The target is the NIF system FeS cluster assembly NifU N-terminal domain-containing protein from the Microgenomates group.

Target sequence: MSDLYQEIILNHAGNPRNFGTLTHSTHTLKEANASCGDMVEMQLLIKNGKVQDVKWRGVGCAISTASCSMVSELIKGKPVAFAKKLTEELLLKEMGMNAILPTREKCLLLPLRALQHLP

Starting nanobody, numbered sequentially along its chain: QVQLVESGGGLVQPGGSLRLSCAASGFPSGEYSSYDLGWFRQAPGQGLEAVAAISSSGGYTYYADSVKGRFTISRDNSKNTLYLQMNSLRAEDTAVYYCAAEHYGYGGRYEFSNYWGQGTLVTVSS

The predicted pose of the binder on its target:
């Protein structure tokens, strides 16, 4: 019942997708959760209104790492508008979670807040 | 192994009060205190709504806007028990209430544990 979504989170946290730096990026987005020390830097290659490539680096808990990993996969190849419209509900669904305690909601939302900096 | 069991639900008139309890068992000694805890509710045909949460340290609490000033969350780590005092109940508070416990590793990104209770029904009706 709960085993699948724990596996999804742990897989992404332990094997983060698109982790690293992007040497030919057009946009760099930064966000942090000052209260808990989570931080992310997302580097995007945006051309013709699409996210053609993405890399990210950061420090955080399992949820923030899994969120960044999953978001990076979801936005690759997609319009910028799609990336800016990602929701908490969609991320929870992709992680197989029904909900997250609000004490850690900032961890989940970290990459979404970073994406809101896109023009 | 780890189990969360809610109690204290029932039928109550608008304006009434209930106190929900969530008893945890199966935690190794001292481990319960490292968990963030919270209450969620689900009304018929609706998604889960976070009602209240309390951090592992007990120093941070969260309340949904719809319950602020009426509900109080508290924890007793010596009894491995989480509480929700619900005052001034309204019809829209009718829902199944679930407790949850979550632990997130920091620095070691591979630590995550999550447990849910089976729920207790609260019905607010005249």
């Amino acid at each position: 019942m709960s085993d699948l979504y724990q596996e999804i989170i742990l897989n992404h946290a332990g094997n983060p997708r698109n982790f690293g730096t992007l040497t030919h990026s057009t946009h760099t987005l930064k966000e942090a959760n000052a209260s808990c020390g989570d931080m992310v830097e997302m580097q995007l290659l945006i051309k013709n209104g699409k996210v053609q490539d993405v890399k990210w680096r950061g420090v955080g808990c399992a949820i923030s790492t899994a969120s960044c990993s999953m978001v990076s996969e979801l936005i690759k190849g997609k319009p910028v508008a799609f990336a800016k419209k990602l929701t908490e509900e969609l991320l929870l669904k992709e992680m197989g979670m029904n909900a997250i305690l609000p004490t850690r909601e900032k961890c989940l939302l970290l990459p979404l807040r970073a994406l809101q900096h896109l023009p | 192994q780890v189990q969360l069991v809610e109690s204290g639900g029932g039928l109550v008139q608008p304006g009434g009060s209930l106190r929900l309890s969530c008893a945890a068992s199966g935690f190794p000694s001292g481990e319960y205190s490292s968990y963030d805890l919270g209450w969620f509710r689900q009304a018929p045909g609706q998604g889960l709504e976070a009602v209240a949460a309390i951090s592992s340290s007990g120093g941070y609490t969260y309340y949904a806007d719809s319950v602020k000033g009426r509900f109080t969350i508290s924890r007793d780590n010596s009894k491995n028990t989480l509480y929700l005092q619900m005052n001034s109940l309204r019809a829209e508070d009718t829902a199944v209430y679930y407790c949850a416990a979550e632990h997130y590793g920091y620095g070691g990104r591979y630590e995550f544990s999550n447990y849910w209770g089976q729920g207790t029904l609260v019905t607010v009706s005249s």

All structures and binding outcomes described here are computed, and none is measured.

## Trial 1: Y62R

The binder's Y62, in CDR2, rests against target P102 and is swapped for arginine. If this swap goes ahead, the starting design is expected to be the better binder, so it remains the working design. The variant cannot be placed reliably on the target. Aromatic rings often stack well on proline, and a flexible, charged arginine is probably a poor substitute.

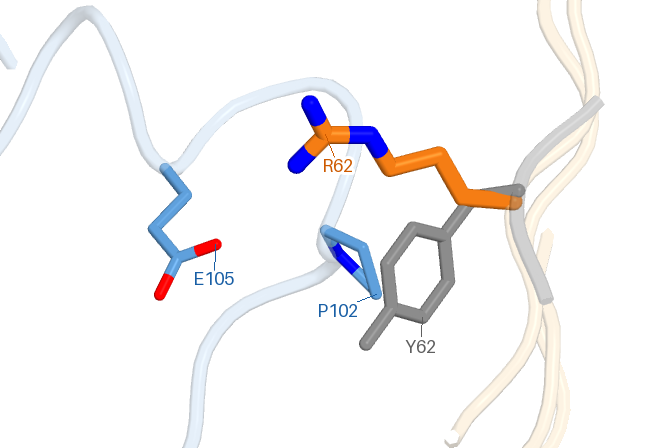
Binder swap Y62R near target P102 and E105, with the old side chain in gray, the new one in orange and target residues in blue. Each close-up shows one of several predicted models, with close polar atoms joined by dashes; the discussion ignores those that don't recur across predictions.

## Trial 2: E102I

In CDR3, the binder's E102 lies against target L101 and hydrogen bonds to its backbone. In our computational screen, E102I is predicted to weaken binding, and it is dropped. The new contacts are too uncertain to read, but isoleucine's side chain cannot make that hydrogen bond, which may explain the loss.

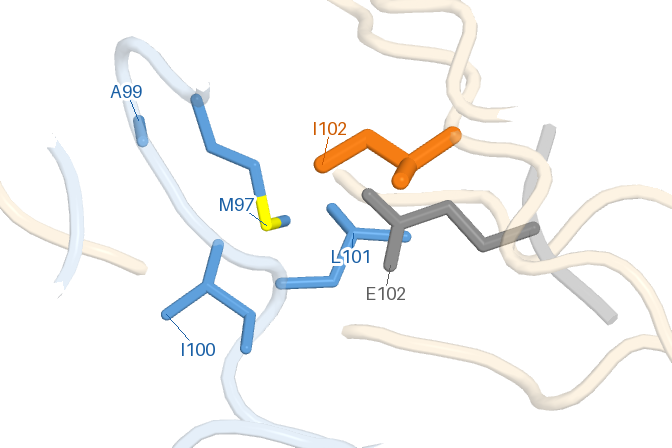
Binder swap E102I beside target M97, A99, I100 and L101.

## Trial 3: Y104S

The binder's Y104, a CDR3 residue touching target I63 and R104, becomes the much smaller serine. As far as binding the target goes, the swap is predicted to be beneficial, and it joins the working design.

S104 sits against target C61 and I63 and hydrogen bonds to the backbone of A62 and I63. The binder's E102 also gains contact with target R104. A short side chain probably puts its hydroxyl at a distance that suits the target backbone, whereas tyrosine holds its own at the far end of a ring.

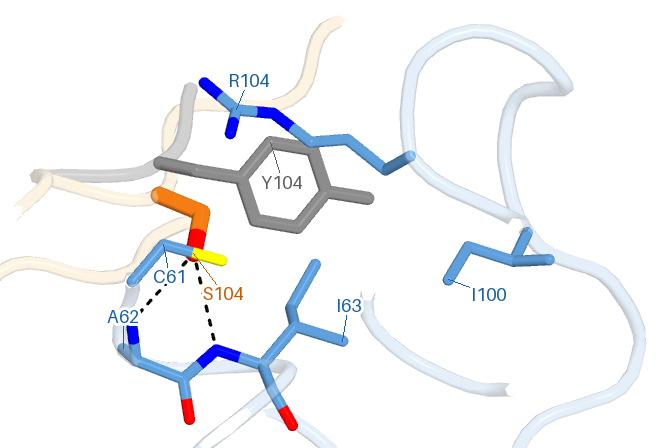
Binder swap Y104S among target C61, A62, I63, I100 and R104.

## Trial 4: E102Y

Tyrosine replaces the binder's E102, which now touches target R104 as well as L101 and keeps its bond to the L101 backbone. If E102Y goes ahead, the working design is expected to be by far the better binder, so glutamate stays. No dependable binding arrangement emerges. The bulky ring probably cannot reproduce the hydrogen bond, and the swap removes a negative charge near the target's arginine.

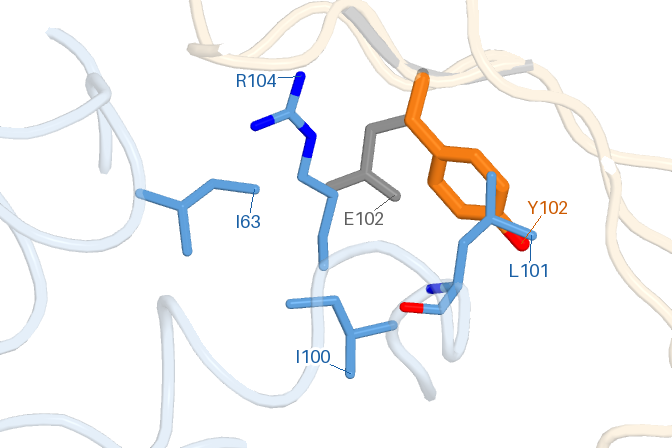
Binder swap E102Y, overlaid on the earlier design's pose, with target I63, I100, L101 and R104.

## Trial 5: F112Q

The binder's F112, in CDR3, covers the target's helical residues Y5, Q6, I9 and I63. Our computational screen predicts that swapping it for glutamine weakens binding, and the swap is set aside.

Of those partners, Q112 keeps only Q6. Contacts shift elsewhere too: binder Y110 picks up target A62, for example, while binder S104 loses its hydrogen bond to that residue. This largely nonpolar patch seems to need the broad face of a ring.

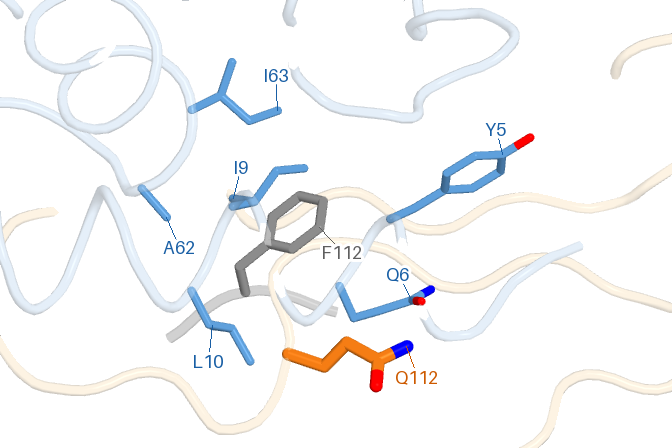
Binder swap F112Q with target Y5, Q6, I9, L10, A62 and I63.

## Trial 6: A100W

The binder's A100, in CDR3, only grazes target L101 and is swapped for tryptophan. For binding the target, this is predicted to be strongly detrimental, so alanine stays. W100 reaches target A99 and L101, but the binder's framework W116 loses its contact with A99. The large ring may crowd its neighbors, costing more than its own contacts supply.

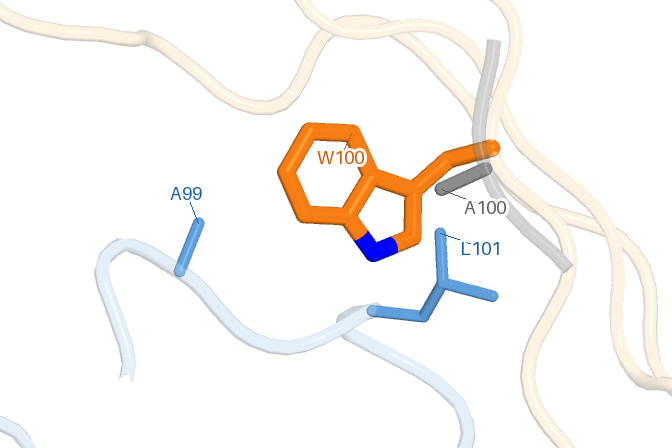
Binder swap A100W next to target A99 and L101.

## Trial 7: A100H

The same binder alanine, at the edge of target L101, now becomes histidine. If A100H goes ahead, the working design is expected to be roughly matched as a binder, and the swap is not carried forward.

H100 settles against target L101, while binder D36, A53 and F112 lose their packing against target T103, P102 and Y5, respectively. A ring smaller than tryptophan's appears tolerable, with gains and losses perhaps cancelling.

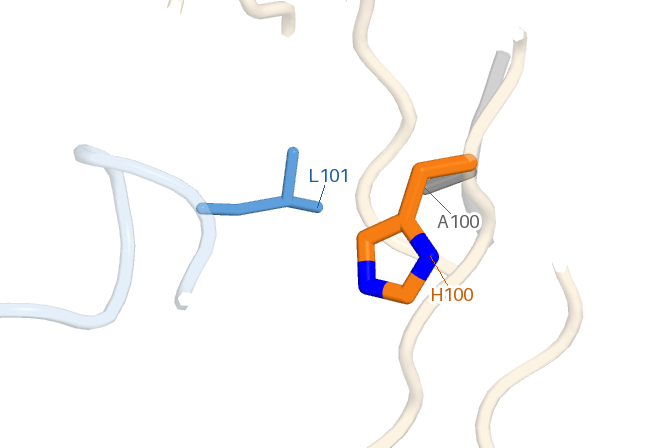
Binder swap A100H next to target L101.

## Trial 8: A53M

Methionine replaces the binder's A53, a CDR2 residue in contact with target P102. In our computational screen, the swap is predicted to weaken binding sharply, and it is discarded. The variant's position on the target is unresolved. Binder A50 and Y62 already flank the same proline, so there may be no room for a long side chain.

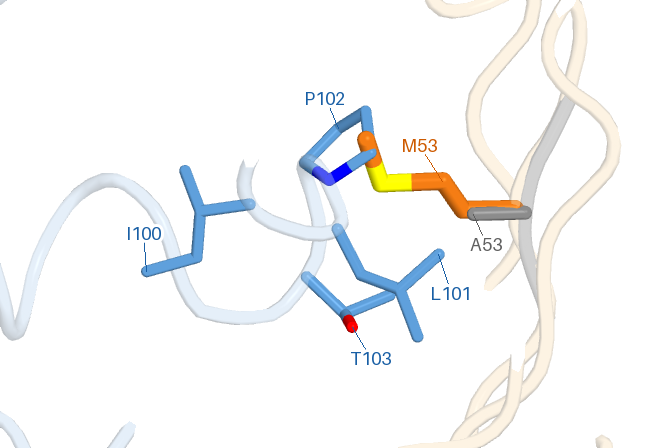
Binder swap A53M, overlaid on the earlier design's pose, with target I100, L101, P102 and T103.

## Trial 9: Y60W and Y106F

Two binder tyrosines change together. Y60, in CDR2, leans on target T103 and becomes tryptophan. Y106, in CDR3, touches target G37 and G60, hydrogen bonds to the G37 backbone, and becomes phenylalanine. As far as binding goes, the pair is predicted to be very detrimental, and neither swap is kept.

There is no trustworthy complex to inspect. Added bulk at binder position 60 or the missing hydroxyl at 106 could be responsible, but this trial cannot separate them.

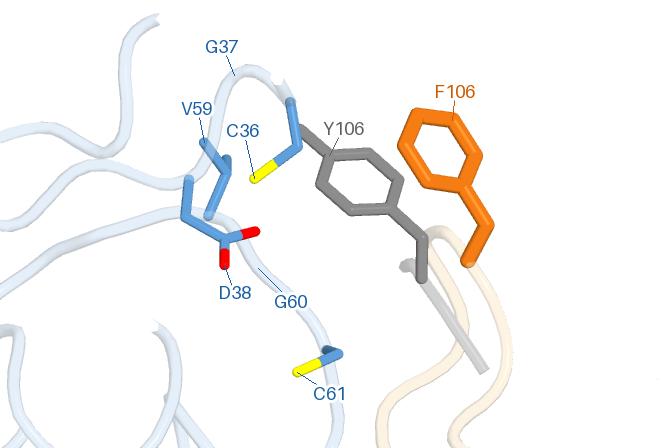
Binder swap Y106F with target C36, G37, D38, V59, G60 and C61.

## Trial 10: E102L and Y106N

Leucine replaces binder E102, the partner of target L101 and R104, while asparagine replaces binder Y106, the partner of target G37 and G60. If both swaps go ahead, the working design is expected to bind far better than the variant, so it stays as it is.

The variant's contacts cannot be assigned with confidence. Both old side chains hydrogen bond to the target backbone, and disturbing either could matter.

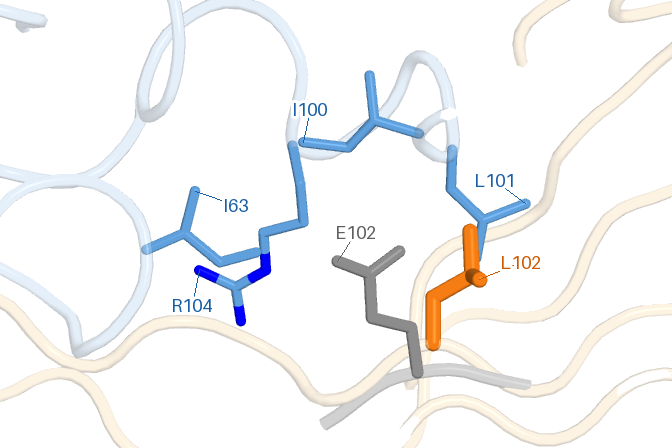
Binder swap E102L, overlaid on the earlier design's pose, with target I63, I100, L101 and R104.

## Trial 11: S104L

The binder's S104, which touches target C61 and I63 and bonds to the backbone of A62 and I63, becomes leucine. Our computational screen predicts weaker binding, so serine is retained.

L104 contacts target C61, I63 and R104 but has no hydroxyl to offer. The backbone hydrogen bond between binder G105 and target A62 also disappears, and binder Y110 shifts from target G14 to C61, A62 and T65. Nonpolar contact apparently does not make up for the lost hydrogen bonds.

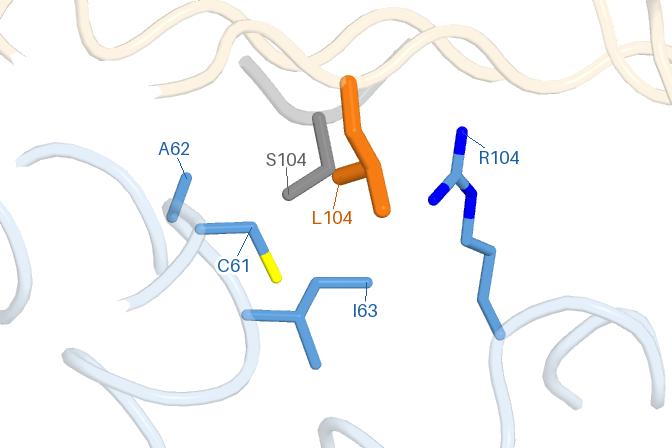
Binder swap S104L among target C61, A62, I63 and R104.

## Trial 12: E102L

Here the only swap is leucine for binder E102, which touches target L101 and R104 and bonds to the L101 backbone. For binding the target, it is predicted to be severely detrimental and is left out.

Again no reliable placement is found. E102L alone suffices for a large loss, so the effect of Y106N in trial 10 remains unknown. With isoleucine, tyrosine and leucine all falling short, glutamate's carboxylate is probably what this position needs.

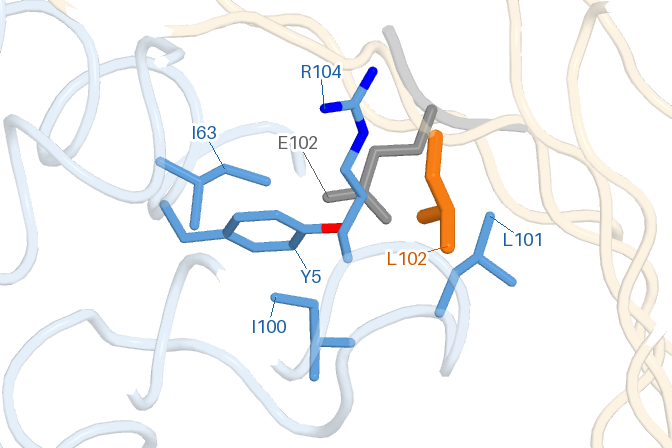
Binder swap E102L, overlaid on the earlier design's pose, with target Y5, I63, I100, L101 and R104.

## Trial 13: Y110P and N114M

In the binder's CDR3, Y110 touches target G14 and becomes proline. Binder N114 becomes methionine; the asparagine rests on target Y5, hydrogen bonds to it, and bonds to target Q6 through its own backbone. If these swaps go ahead, the working design is expected to be outperformed, and both are carried forward.

P110 fits against target L10, A13 and G14. M114 only brushes target Q6, M97, A99, I100 and L101, and binder W116 loses contact with target M1. Proline may suit the helix surface and stiffen the loop, while methionine may suit its mostly nonpolar surroundings. Neither is tried alone, so the credit belongs to the pair.

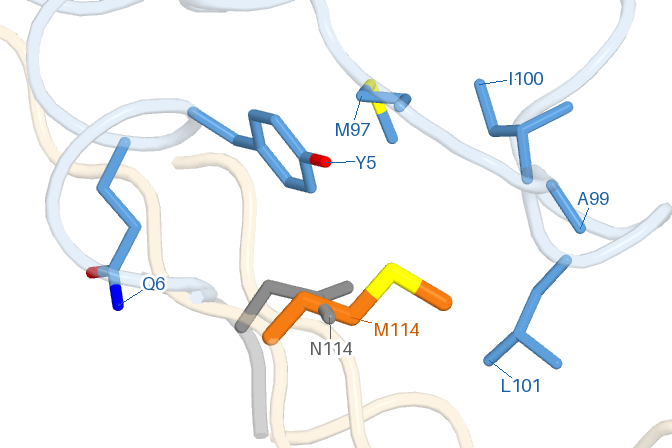
Binder swap N114M with target Y5, Q6, M97, A99, I100 and L101.

## Trial 14: S104P

Proline replaces binder S104, which now touches target C61, I63 and R104, bonds to the backbone of A62 and I63, and uses its own backbone to bond to R104. In our computational screen, S104P is predicted to weaken binding greatly, and it is not adopted.

P104 keeps contact with target C61 and R104 and forms a backbone-to-backbone hydrogen bond with A62, but loses I63. Binder A53 also parts from target P102, and binder P110 from target A13 and G14. Proline lacks both a hydroxyl and a backbone NH, and its rigid ring may distort the loop here.

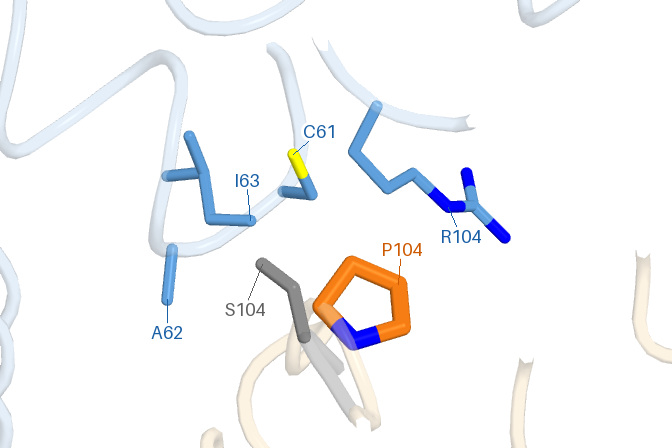
Binder swap S104P among target C61, A62, I63 and R104.

## Trial 15: F112Y

The binder's F112, currently against target Q6, I9 and I63, gains a hydroxyl by becoming tyrosine. As far as binding the target goes, the swap is predicted to be beneficial, and it enters the working design.

Y112 keeps those partners and adds target Y5, although binder S104 loses its backbone hydrogen bond to target R104. Together with F112Q, this suggests that the ring matters and a little extra reach helps. No hydrogen bond is seen for the new hydroxyl.

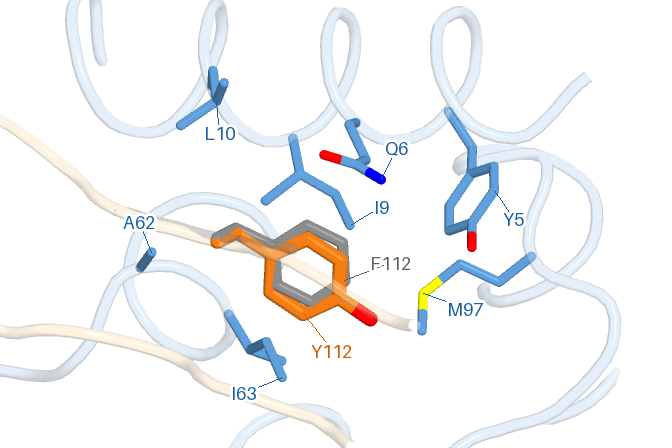
Binder swap F112Y with target Y5, Q6, I9, L10, A62, I63 and M97.

## The final design

The best design overall carries Y104S, Y110P, F112Y and N114M, all in CDR3. It is predicted to bind far better than the starting nanobody, with moderate confidence in the modelled interface.

Final sequence: QVQLVESGGGLVQPGGSLRLSCAASGFPSGEYSSYDLGWFRQAPGQGLEAVAAISSSGGYTYYADSVKGRFTISRDNSKNTLYLQMNSLRAEDTAVYYCAAEHSGYGGRPEYSMYWGQGTLVTVSS

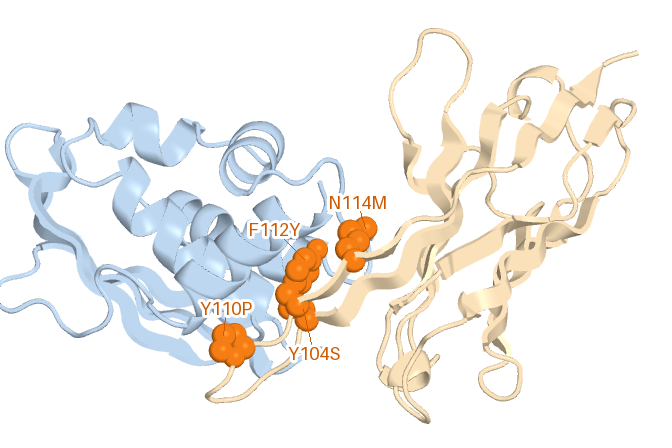
The whole final complex, with the target in pale blue, the binder in pale orange and the side chains that differ from the start as orange spheres.

## What this target wants from a binder

Along the target loop from A99 to R104, the predictions favor keeping the original residues. Binder position 102 calls for glutamate, which bonds to the target's L101 backbone. Around target P102, a small binder A53 and an aromatic Y62 are preferred. Binder D36 forms a salt bridge with target R104, and the binder's framework F40, A50 and W116 add packing, though no swap tests these residues.

At target C61 to I63, the predictions favor a small hydrogen-bonding side chain, serine, at binder position 104. Nearby, binder Y106 ends up bonding to target D38 and the C36 backbone, although its contribution is never isolated. Against the target helix from Y5 to G14, they favor an aromatic ring at binder position 112, preferably tyrosine, along with P110 and M114 as a pair.

The swaps to avoid, by these predictions, put hydrophobic or aromatic residues at binder position 102, bulky residues or proline at 104, methionine at 53, tryptophan at 100, arginine at 62 or glutamine at 112.